# Fitting a minibinder to an ASCH domain surface

This site on an ASCH domain-containing protein posed a mixed chemical problem. Much of it consisted of loops, where lysine and arginine side chains lay among exposed backbone groups and nonpolar or aromatic residues. A binder had to cover such a surface without stripping water from charges that it could not pair.

Target sequence: MKGLLIRSPWIDLILEGKKTWEIRGSNTKKRGRIGLIKSGSGIVYGTVNIVESKELTLDEYKNGSHLHCVSSEDTIQLPYKKTYAWVLDNPIIYDTPIPYQHPMGAVIWVDLSKALNIK

Starting minibinder, 87 residues: SNSEEDMMENIIDVMEQTLLDNGLSDDVFFVPESSSMEEIMASVMKRILEILKEKGVSLEKFLSFVSEYLSEPEMEIVRKRFKEALQ

Backbone model:
Amino acid sequence: MKGLLIRSPWIDLILEGKKTWEIRGSNTKKRGRIGLIKSGSGIVYGTVNIVESKELTLDEYKNGSHLHCVSSEDTIQLPYKKTYAWVLDNPIIYDTPIPYQHPMGAVIWVDLSKALNIK
Amino acid sequence: SNSEEDMMENIIDVMEQTLLDNGLSDDVFFVPESSSMEEIMASVMKRILEILKEKGVSLEKFLSFVSEYLSEPEMEIVRKRFKEALQ
């Protein structure tokens, strides 16, 4: 399982089920369950399922504030040359957050195979 | 946000995603936790050059993939950083 590093408050909103659109500057072919790592913590707080990656128009981005949780006043223009929503569902919050050994230099994606095989 | 740091974060994300989606890397980039964004970018650029050499992919071809997703200001940063990493 791959883990995705995400900053507060965005990771909290995903885990609570409030944020279902992760806004990125590129498409992804990754699907299925991923770990959610709070950036800088060395800790996996839960998981979420990637179900879709879709390119957004400006209108879709503006109308999606309730999904991506960027306030509507900050959606005047697209944040990237090509703006994608990575569509998430079925968040799981771990009762006990799981420490992992951060691989030297991991920036965005982390391989969690060893850390999660304990559970 | 509109900061240069936000552009550098998107650049790293796009480059990593481009490598993964094109089968050029199975793993993600690695830098020390306390690194500045400048140090992160330098390490990522050097690592990408190593990967491209190992896979027999030209930097020009890699940049053509990345340019689909990056704005011209972001591409200017990318070209400058790769030039620096080649020195």

All structures and binding outcomes described here were computed rather than measured.

In the starting model, the binder's first helix formed salt bridges from Glu9 and Asp13 to target Arg7 and Arg24, respectively. The following loop ran along target Met104, Gly105, Ala106 and Trp109, while the third helix ended beside target Lys81, Lys82 and Tyr84. A script chose the swaps, all in the binder, and applied each trial to the best design so far.

## The end of helix 1 and the target's Lys81 edge

In trial 1, p.Ser25Ala left predicted binding about the same. Neither serine nor alanine made a lasting contact with the target from this loop position, so the hydroxyl appeared dispensable. The swap was not kept.

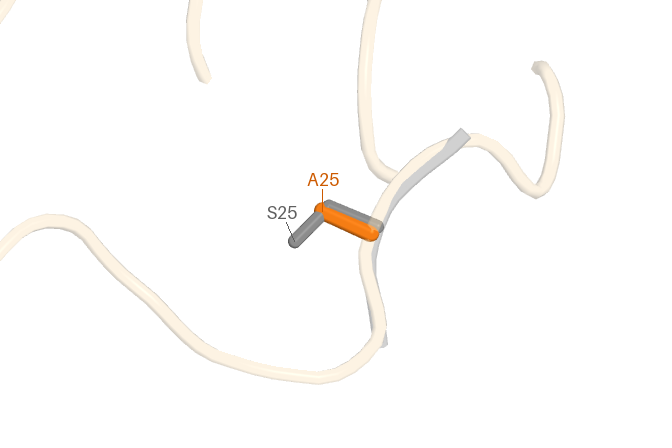
The p.Ser25Ala site, with the old side chain gray and the new one orange; target residues, blue in close-ups, are too distant to appear here. In every panel, a dashed line is a polar contact in that particular model; a bond that most other predictions lack is treated as absent in the text.

Trial 2 combined p.Asp21His, p.Leu70Met and p.Ser71Gln, and the binder was predicted to stick less tightly. On helix 1, His21 lay against target Lys29, as aspartate had, and also reached target Asn27, but it lacked the negative charge. Binder loop residues 70 and 71 had only grazed target Lys81; now Met70 made a backbone hydrogen bond to it and Gln71 rested against it. Elsewhere, binder Asp26 lost its backbone hydrogen bond to target Lys2. No single swap could be blamed, and all were dropped.

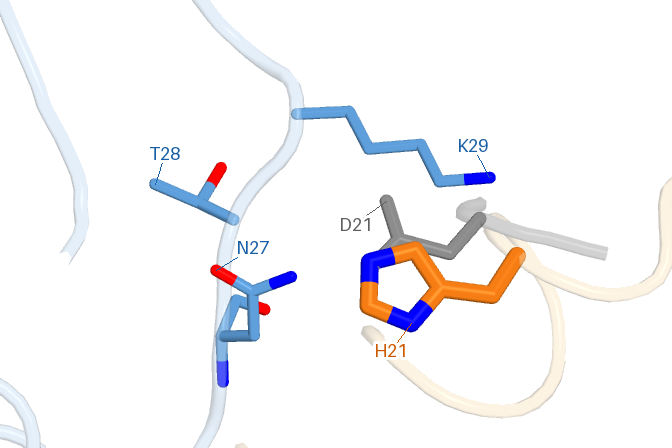
The p.Asp21His swap beside target Asn27, Thr28 and Lys29.

Trial 3, p.Leu70Ile, was computed to be worse than the starting design. Isoleucine gained a backbone hydrogen bond to target Lys81, which leucine had only brushed. The contacts did not explain the decline, and Leu70 stayed.

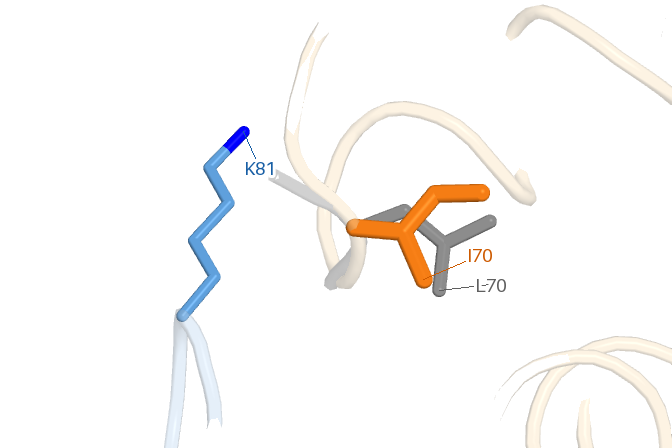
The p.Leu70Ile swap beside target Lys81.

## The loop after helix 1 and the flanking charges

For trial 4, p.Val28Trp, the prediction was improved binding. Valine in this loop had touched target Ala106 and Trp109, whereas the larger indole spanned target Trp109 and Lys2. A broad ring plausibly suited both the aromatic neighbour and the lysine's hydrocarbon stem.

Contacts along helix 1 also changed. Binder Asp6 gained a salt bridge to target Arg7, while binder Asn10 and Asp13 gained hydrogen bonds to the target's Gly25 backbone and Ser26, respectively. Binder Gln17 and Asp21 gave up contacts farther along the helix. Trp28 was carried forward.

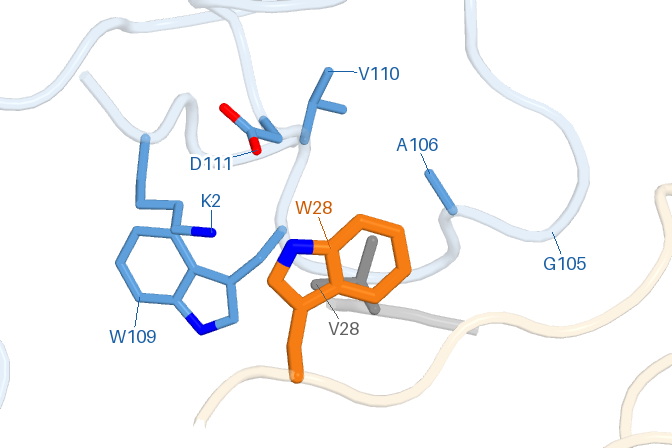
The p.Val28Trp swap among target Lys2, Ala106, Trp109 and their neighbours.

With p.Phe29Glu in trial 5, the modelled binder held the target less firmly. Phe29 had no persistent contact in the Trp28 design, and glutamate only skimmed target Met104 and Gly105. Binder Asp27 gained a salt bridge to target Lys114, but the new polar contacts of binder Asp6, Asn10 and Asp13 disappeared. In this setting, the cost may have come from those distant losses. The swap was set aside.

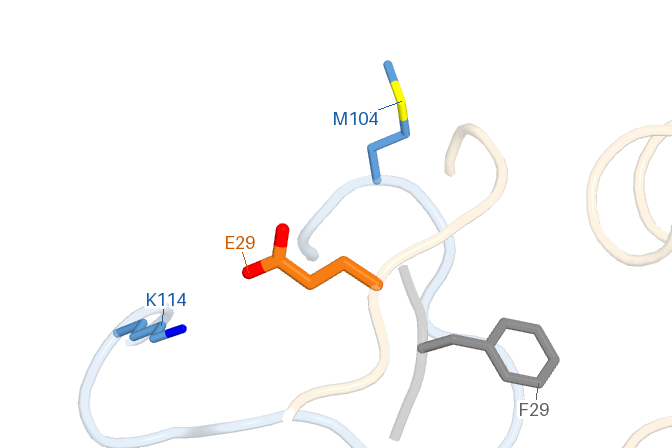
The p.Phe29Glu swap near target Met104 and Lys114, with the old binder laid onto the new pose.

Carrying p.Asp6Glu, p.Glu9Met and p.Glu68Trp, the trial 6 binder was expected to bind worse than the best design so far. Both helix 1 positions lost their salt bridges to target Arg7, with Glu6 finding no stable partner and Met9 only grazing target Val107 and Ile108. On helix 3, Trp68 lay against target Lys82 in place of a salt bridge. Lost pairing with target Arg7 was a plausible cause, though the trial did not isolate it. None of the swaps was kept.

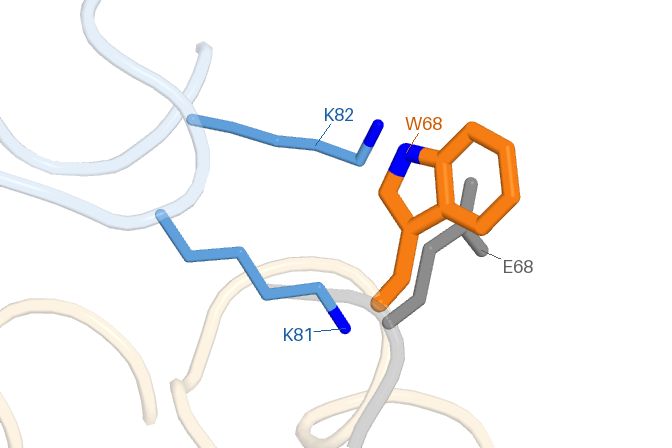
The p.Glu68Trp swap beside target Lys81 and Lys82.

For the p.Trp28Ser variant of trial 7, predicted binding deteriorated. Serine formed a hydrogen bond to the backbone of target Trp109, but gave up the indole's packing against that residue and target Lys2. Binder Asp27 also lost a salt bridge to that lysine. A small polar group apparently could not replace the ring, so Trp28 remained.

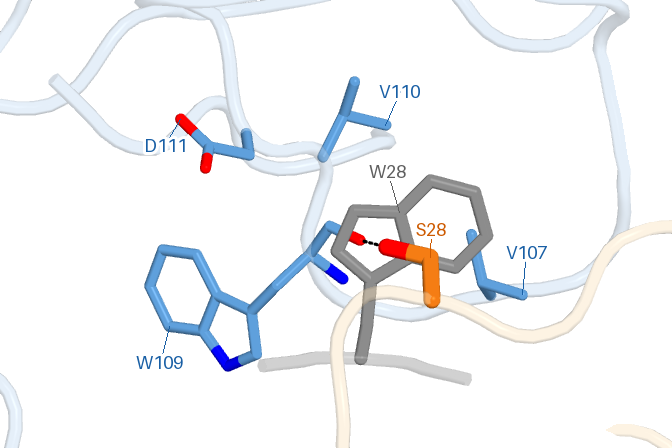
The p.Trp28Ser swap near target Val107, Trp109, Val110 and Asp111, with the old binder laid onto the new pose.

In trial 8, p.Pro32Asp made the binder stick far less tightly in the model. Both residues only brushed target Met104 and Gly105, so direct contacts explained little. Proline restricts the backbone and may have shaped this loop in a way that helped seat the binder. Consistent with that, binder Asp6, Asn10 and Asp13 lost polar contacts, although Gln17 and Asp21 gained some. Pro32 stayed.

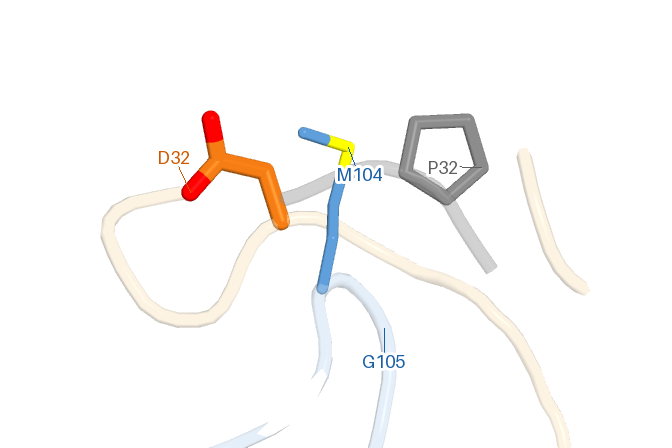
The p.Pro32Asp swap near target Met104 and Gly105, with the old binder laid onto the new pose.

## Around the target's Tyr80 and Lys82

Trial 9, p.Asn2Leu, was computed to be better than the best design so far. Near the binder's amino terminus, asparagine had found no regular partner, whereas leucine settled against target Tyr80. Covering the aromatic ring with a nonpolar side chain probably helped. Binder Gln17 and Trp28 also gained packing against target Thr28 and Lys30, respectively. Leu2 was carried forward alongside Trp28.

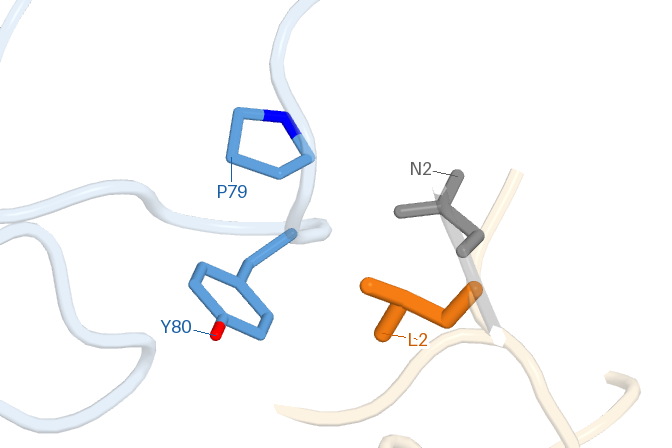
The p.Asn2Leu swap beside target Pro79 and Tyr80.

For trial 10, p.Glu68Asp, the prediction was essentially unchanged binding. The helix 3 glutamate had lain along target Lys82 and formed a salt bridge with it, while the shorter aspartate scarcely reached target Lys81 or Lys82. That bridge therefore seemed to contribute little, as is common for ion pairs exposed to water. Glu68 was retained.

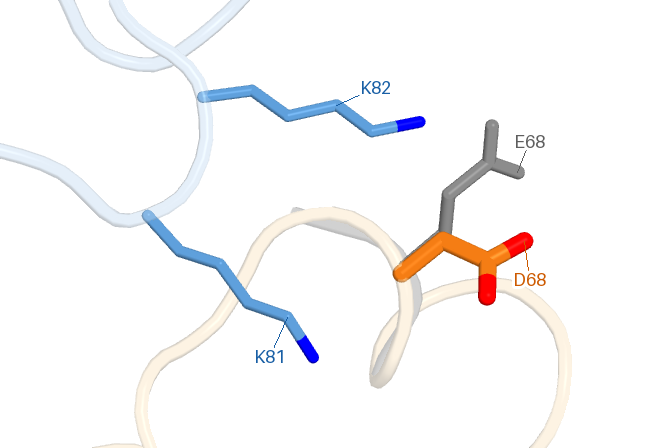
The p.Glu68Asp swap beside target Lys81 and Lys82.

## The contact face of helix 1

With p.Asn10Tyr in trial 11, the modelled binder held the target far less firmly. Asparagine had touched target Tyr80 and hydrogen-bonded to the backbone of target Gly25. Tyrosine touched both residues but lost the bond, and binder Asp21 lost its salt bridge to target Lys29. The ring was probably too bulky for a place that suited a compact amide, and it was discarded.

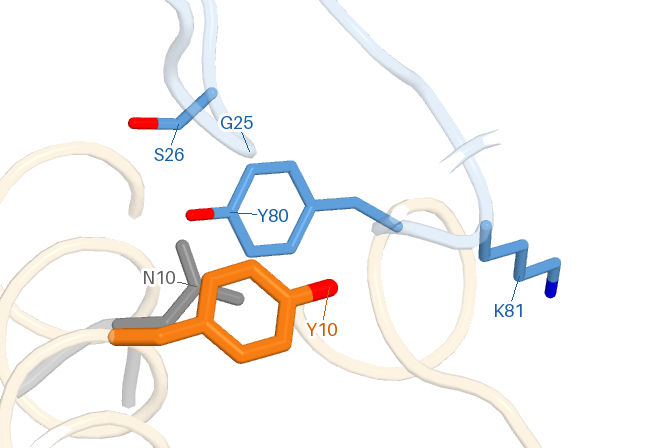
The p.Asn10Tyr swap among target Gly25, Ser26, Tyr80 and Lys81.

Carrying p.Asp21Thr, the trial 12 binder was expected to bind far worse than the best design so far. Aspartate had paired with target Lys29, whereas neutral threonine made no lasting contact, and binder Gln17 also came away from target Thr28. The missing charge was a likely cause, perhaps compounded by threonine's poor fit to helices. Asp21 stayed.

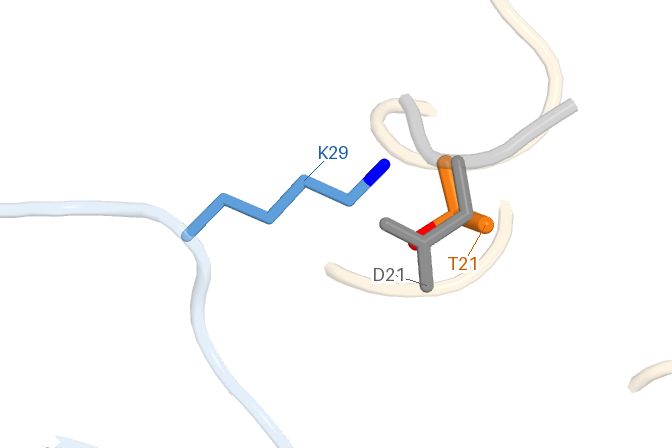
The p.Asp21Thr swap beside target Lys29.

Trial 13 joined p.Leu2Lys, p.Gln17Arg and p.Leu70Pro, and predicted binding deteriorated sharply. Beforehand, binder Leu2 had met target Tyr80, binder Gln17 had met target Asn27 and Thr28, and binder Leu70 had grazed target Lys81. The variant could not be placed reliably, so its contacts were unknown. Added positive charge near a basic surface, or backbone strain from proline, could have contributed. All were dropped.

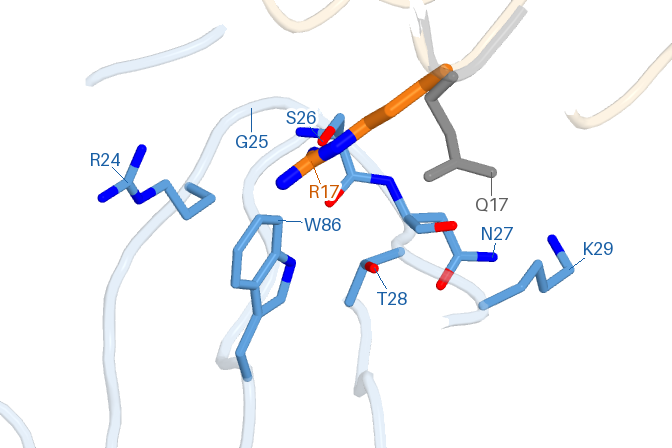
The p.Gln17Arg swap near target Arg24 through Lys29 and Trp86, with the variant laid onto the earlier design's pose.

In trial 14, p.Ile12Leu made the binder stick less tightly in the model. Both isomers rested on target Val107, but binder Trp28 lost its packing against target Lys30 and Trp109. The different branching may have altered how the helix sat, although the local contact did not show why. Ile12 was retained.

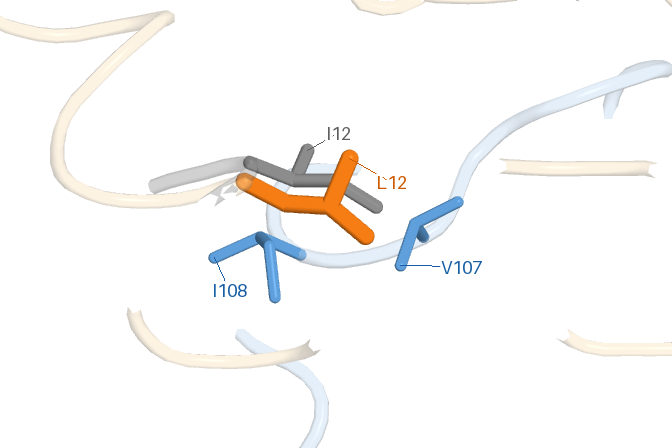
The p.Ile12Leu swap beside target Val107 and Ile108.

Trial 15, with p.Asp6Leu, p.Ile12His and p.Trp28Arg, was computed to be worse than the best design so far. Binder position 6 traded its salt bridge to target Arg7 for contact with target Tyr80, which binder Leu2 no longer reached. Binder His12 still lay against target Val107. Arg28 kept none of the indole's contacts with target Lys2, Lys30 and Trp109, perhaps because the lysines repelled it. The effects could not be separated, and none of the swaps was kept.

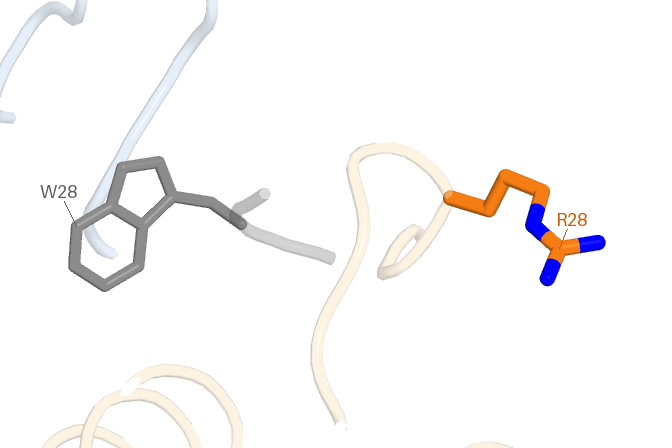
The p.Trp28Arg site, with the old binder laid onto the new pose and no target residue near enough to draw.

## Along the target's Gly105 loop

For trial 16, which combined p.Phe29Glu, p.Val31Asn and p.Met45Thr, the prediction was improved binding. Where Phe29 had lacked a stable partner, Glu29 formed a salt bridge with target Lys114, despite lying near the like charge of target Asp111. Binder Val31 had held target Gly105 through packing and a backbone hydrogen bond. Asn31 instead lay against target Pro103 and Ala106, and binder Pro32 took over the contacts with target Gly105. Position 45, on helix 2, made no lasting target contact before or after.

Binder Glu9 also gained packing against target Val107, while binder Trp28 left target Lys30 and Trp109. Since p.Phe29Glu alone had fared worse in an earlier background, the gain may have depended on the loop settling differently as a whole. No swap earned individual credit, and all three were carried forward.

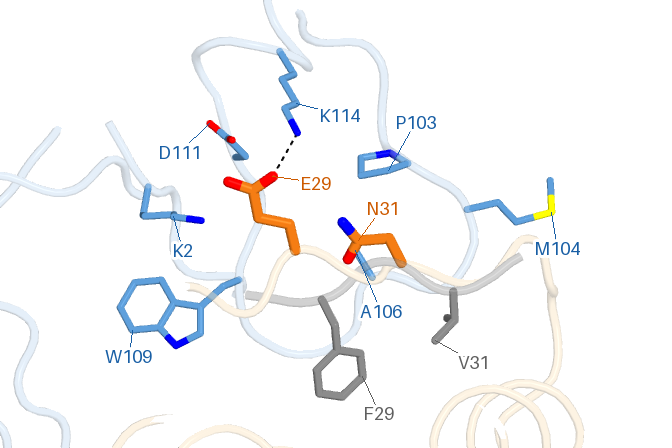
The p.Val31Asn and p.Phe29Glu swaps among target Pro103, Ala106, Asp111, Lys114 and their neighbours.

With p.Ile40Lys in trial 17, the modelled binder held the target far less firmly. From helix 2, isoleucine had covered target Gly105 and Val107, whereas lysine found no stable contact. The binder shifted, and its Asp6 lost the salt bridge to target Arg7. A charged side chain evidently suited this nonpolar patch poorly, and Ile40 stayed.

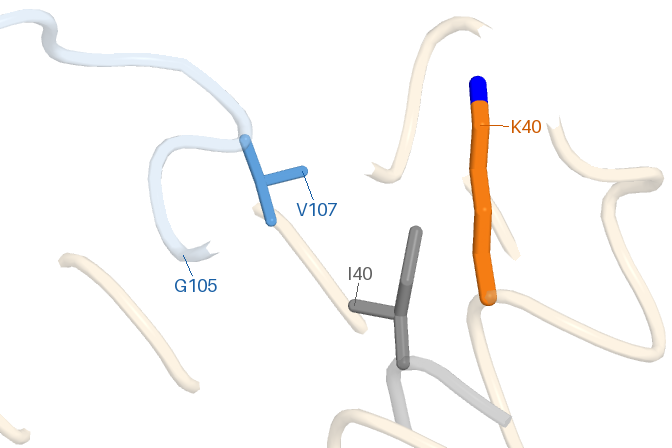
The p.Ile40Lys swap beside target Gly105 and Val107.

Carrying p.Leu2Phe, p.Pro32His and p.Ser67Arg, the trial 18 binder was expected to bind far worse than the best design so far. Phe2 kept contact with target Tyr80 and added Pro79, while binder Arg67 preserved serine's backbone hydrogen bond to target Lys81. His32 gave up proline's contacts with target Gly105 and met target His102 instead. Trial 8 made the loss of proline a reasonable suspect, but the other swaps could not be cleared. All were discarded.

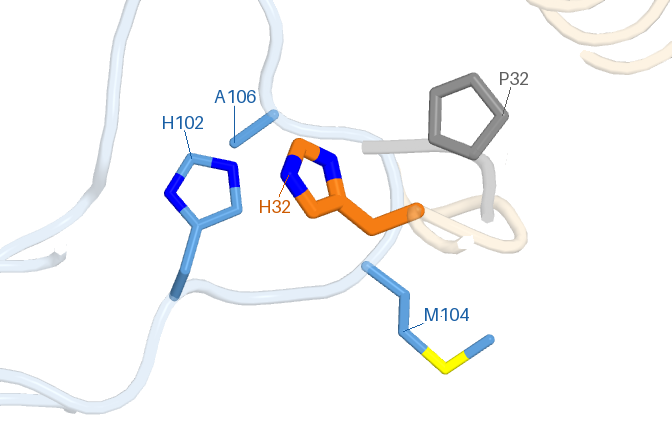
The p.Pro32His swap near target His102, Met104 and Ala106, with the old binder laid onto the new pose.

## Beside the target's Arg24 and Ser26

For the p.Asp13Lys variant of trial 19, predicted binding deteriorated greatly. The helix 1 aspartate had hydrogen-bonded to target Ser26 and touched target Ile108. Lysine kept the latter contact but lost the bond and brought positive charge close to target Arg24. Repulsion probably drove the accompanying shift in pose, in which binder Glu16 gained hydrogen bonds to the target backbone while binder Asp6 and Glu9 lost contacts. Asp13 was retained.

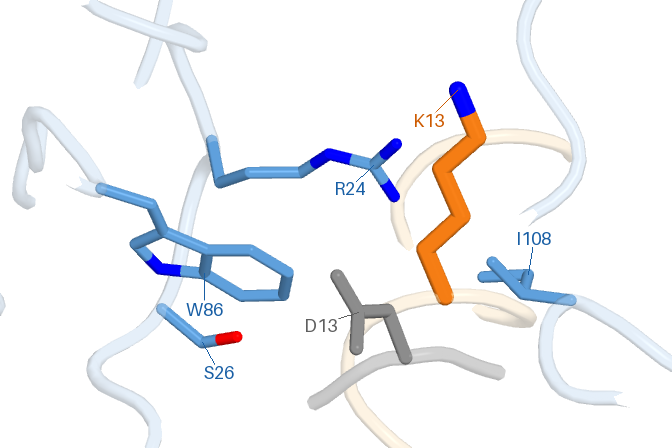
The p.Asp13Lys swap among target Arg24, Ser26, Trp86 and Ile108.

## The whole interface

The best design overall came from trial 16 and carried p.Asn2Leu, p.Val28Trp, p.Phe29Glu, p.Val31Asn and p.Met45Thr. Its interface was modelled with confidence, and its predicted binding was far better than that of the start.

Final sequence: SLSEEDMMENIIDVMEQTLLDNGLSDDWEFNPESSSMEEIMASVTKRILEILKEKGVSLEKFLSFVSEYLSEPEMEIVRKRFKEALQ

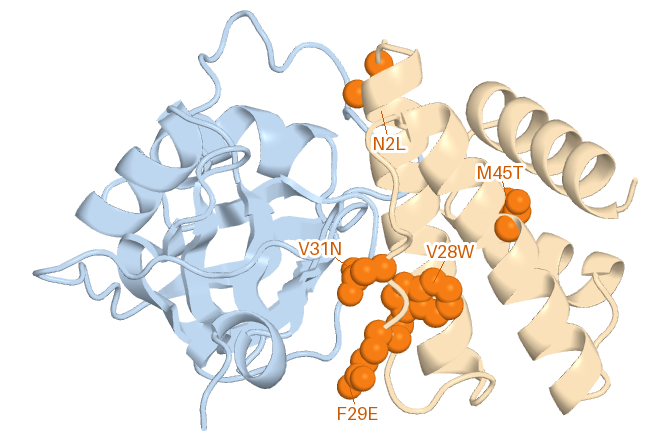
The final complex, with the target pale blue, the binder pale orange and the side chains that differ from the start shown as orange spheres.

The predictions favored an acidic face on helix 1, with binder Asp6 and Glu9 at target Arg7, binder Asp13 near target Arg24 and Ser26, and binder Asp21 at target Lys29. Single swaps supported positions 13 and 21 most directly, along with a compact asparagine at 10. Nonpolar side chains were favored at binder position 2, against target Tyr80, and at 12 and 40, where isoleucines met target Val107.

In the binder's loop, the predictions favored Pro32 beside target Gly105, and Glu29 and Asn31 as part of a set with Thr45. Tryptophan outperformed valine and serine at 28, although its packing did not persist in the final model. Binder positions 25 and 68 tolerated conservative changes. The changes to avoid, on these predictions, were positive charge at 13 or 40, a bulky ring at 10, loss of the acid at 21 and replacement of the proline at 32.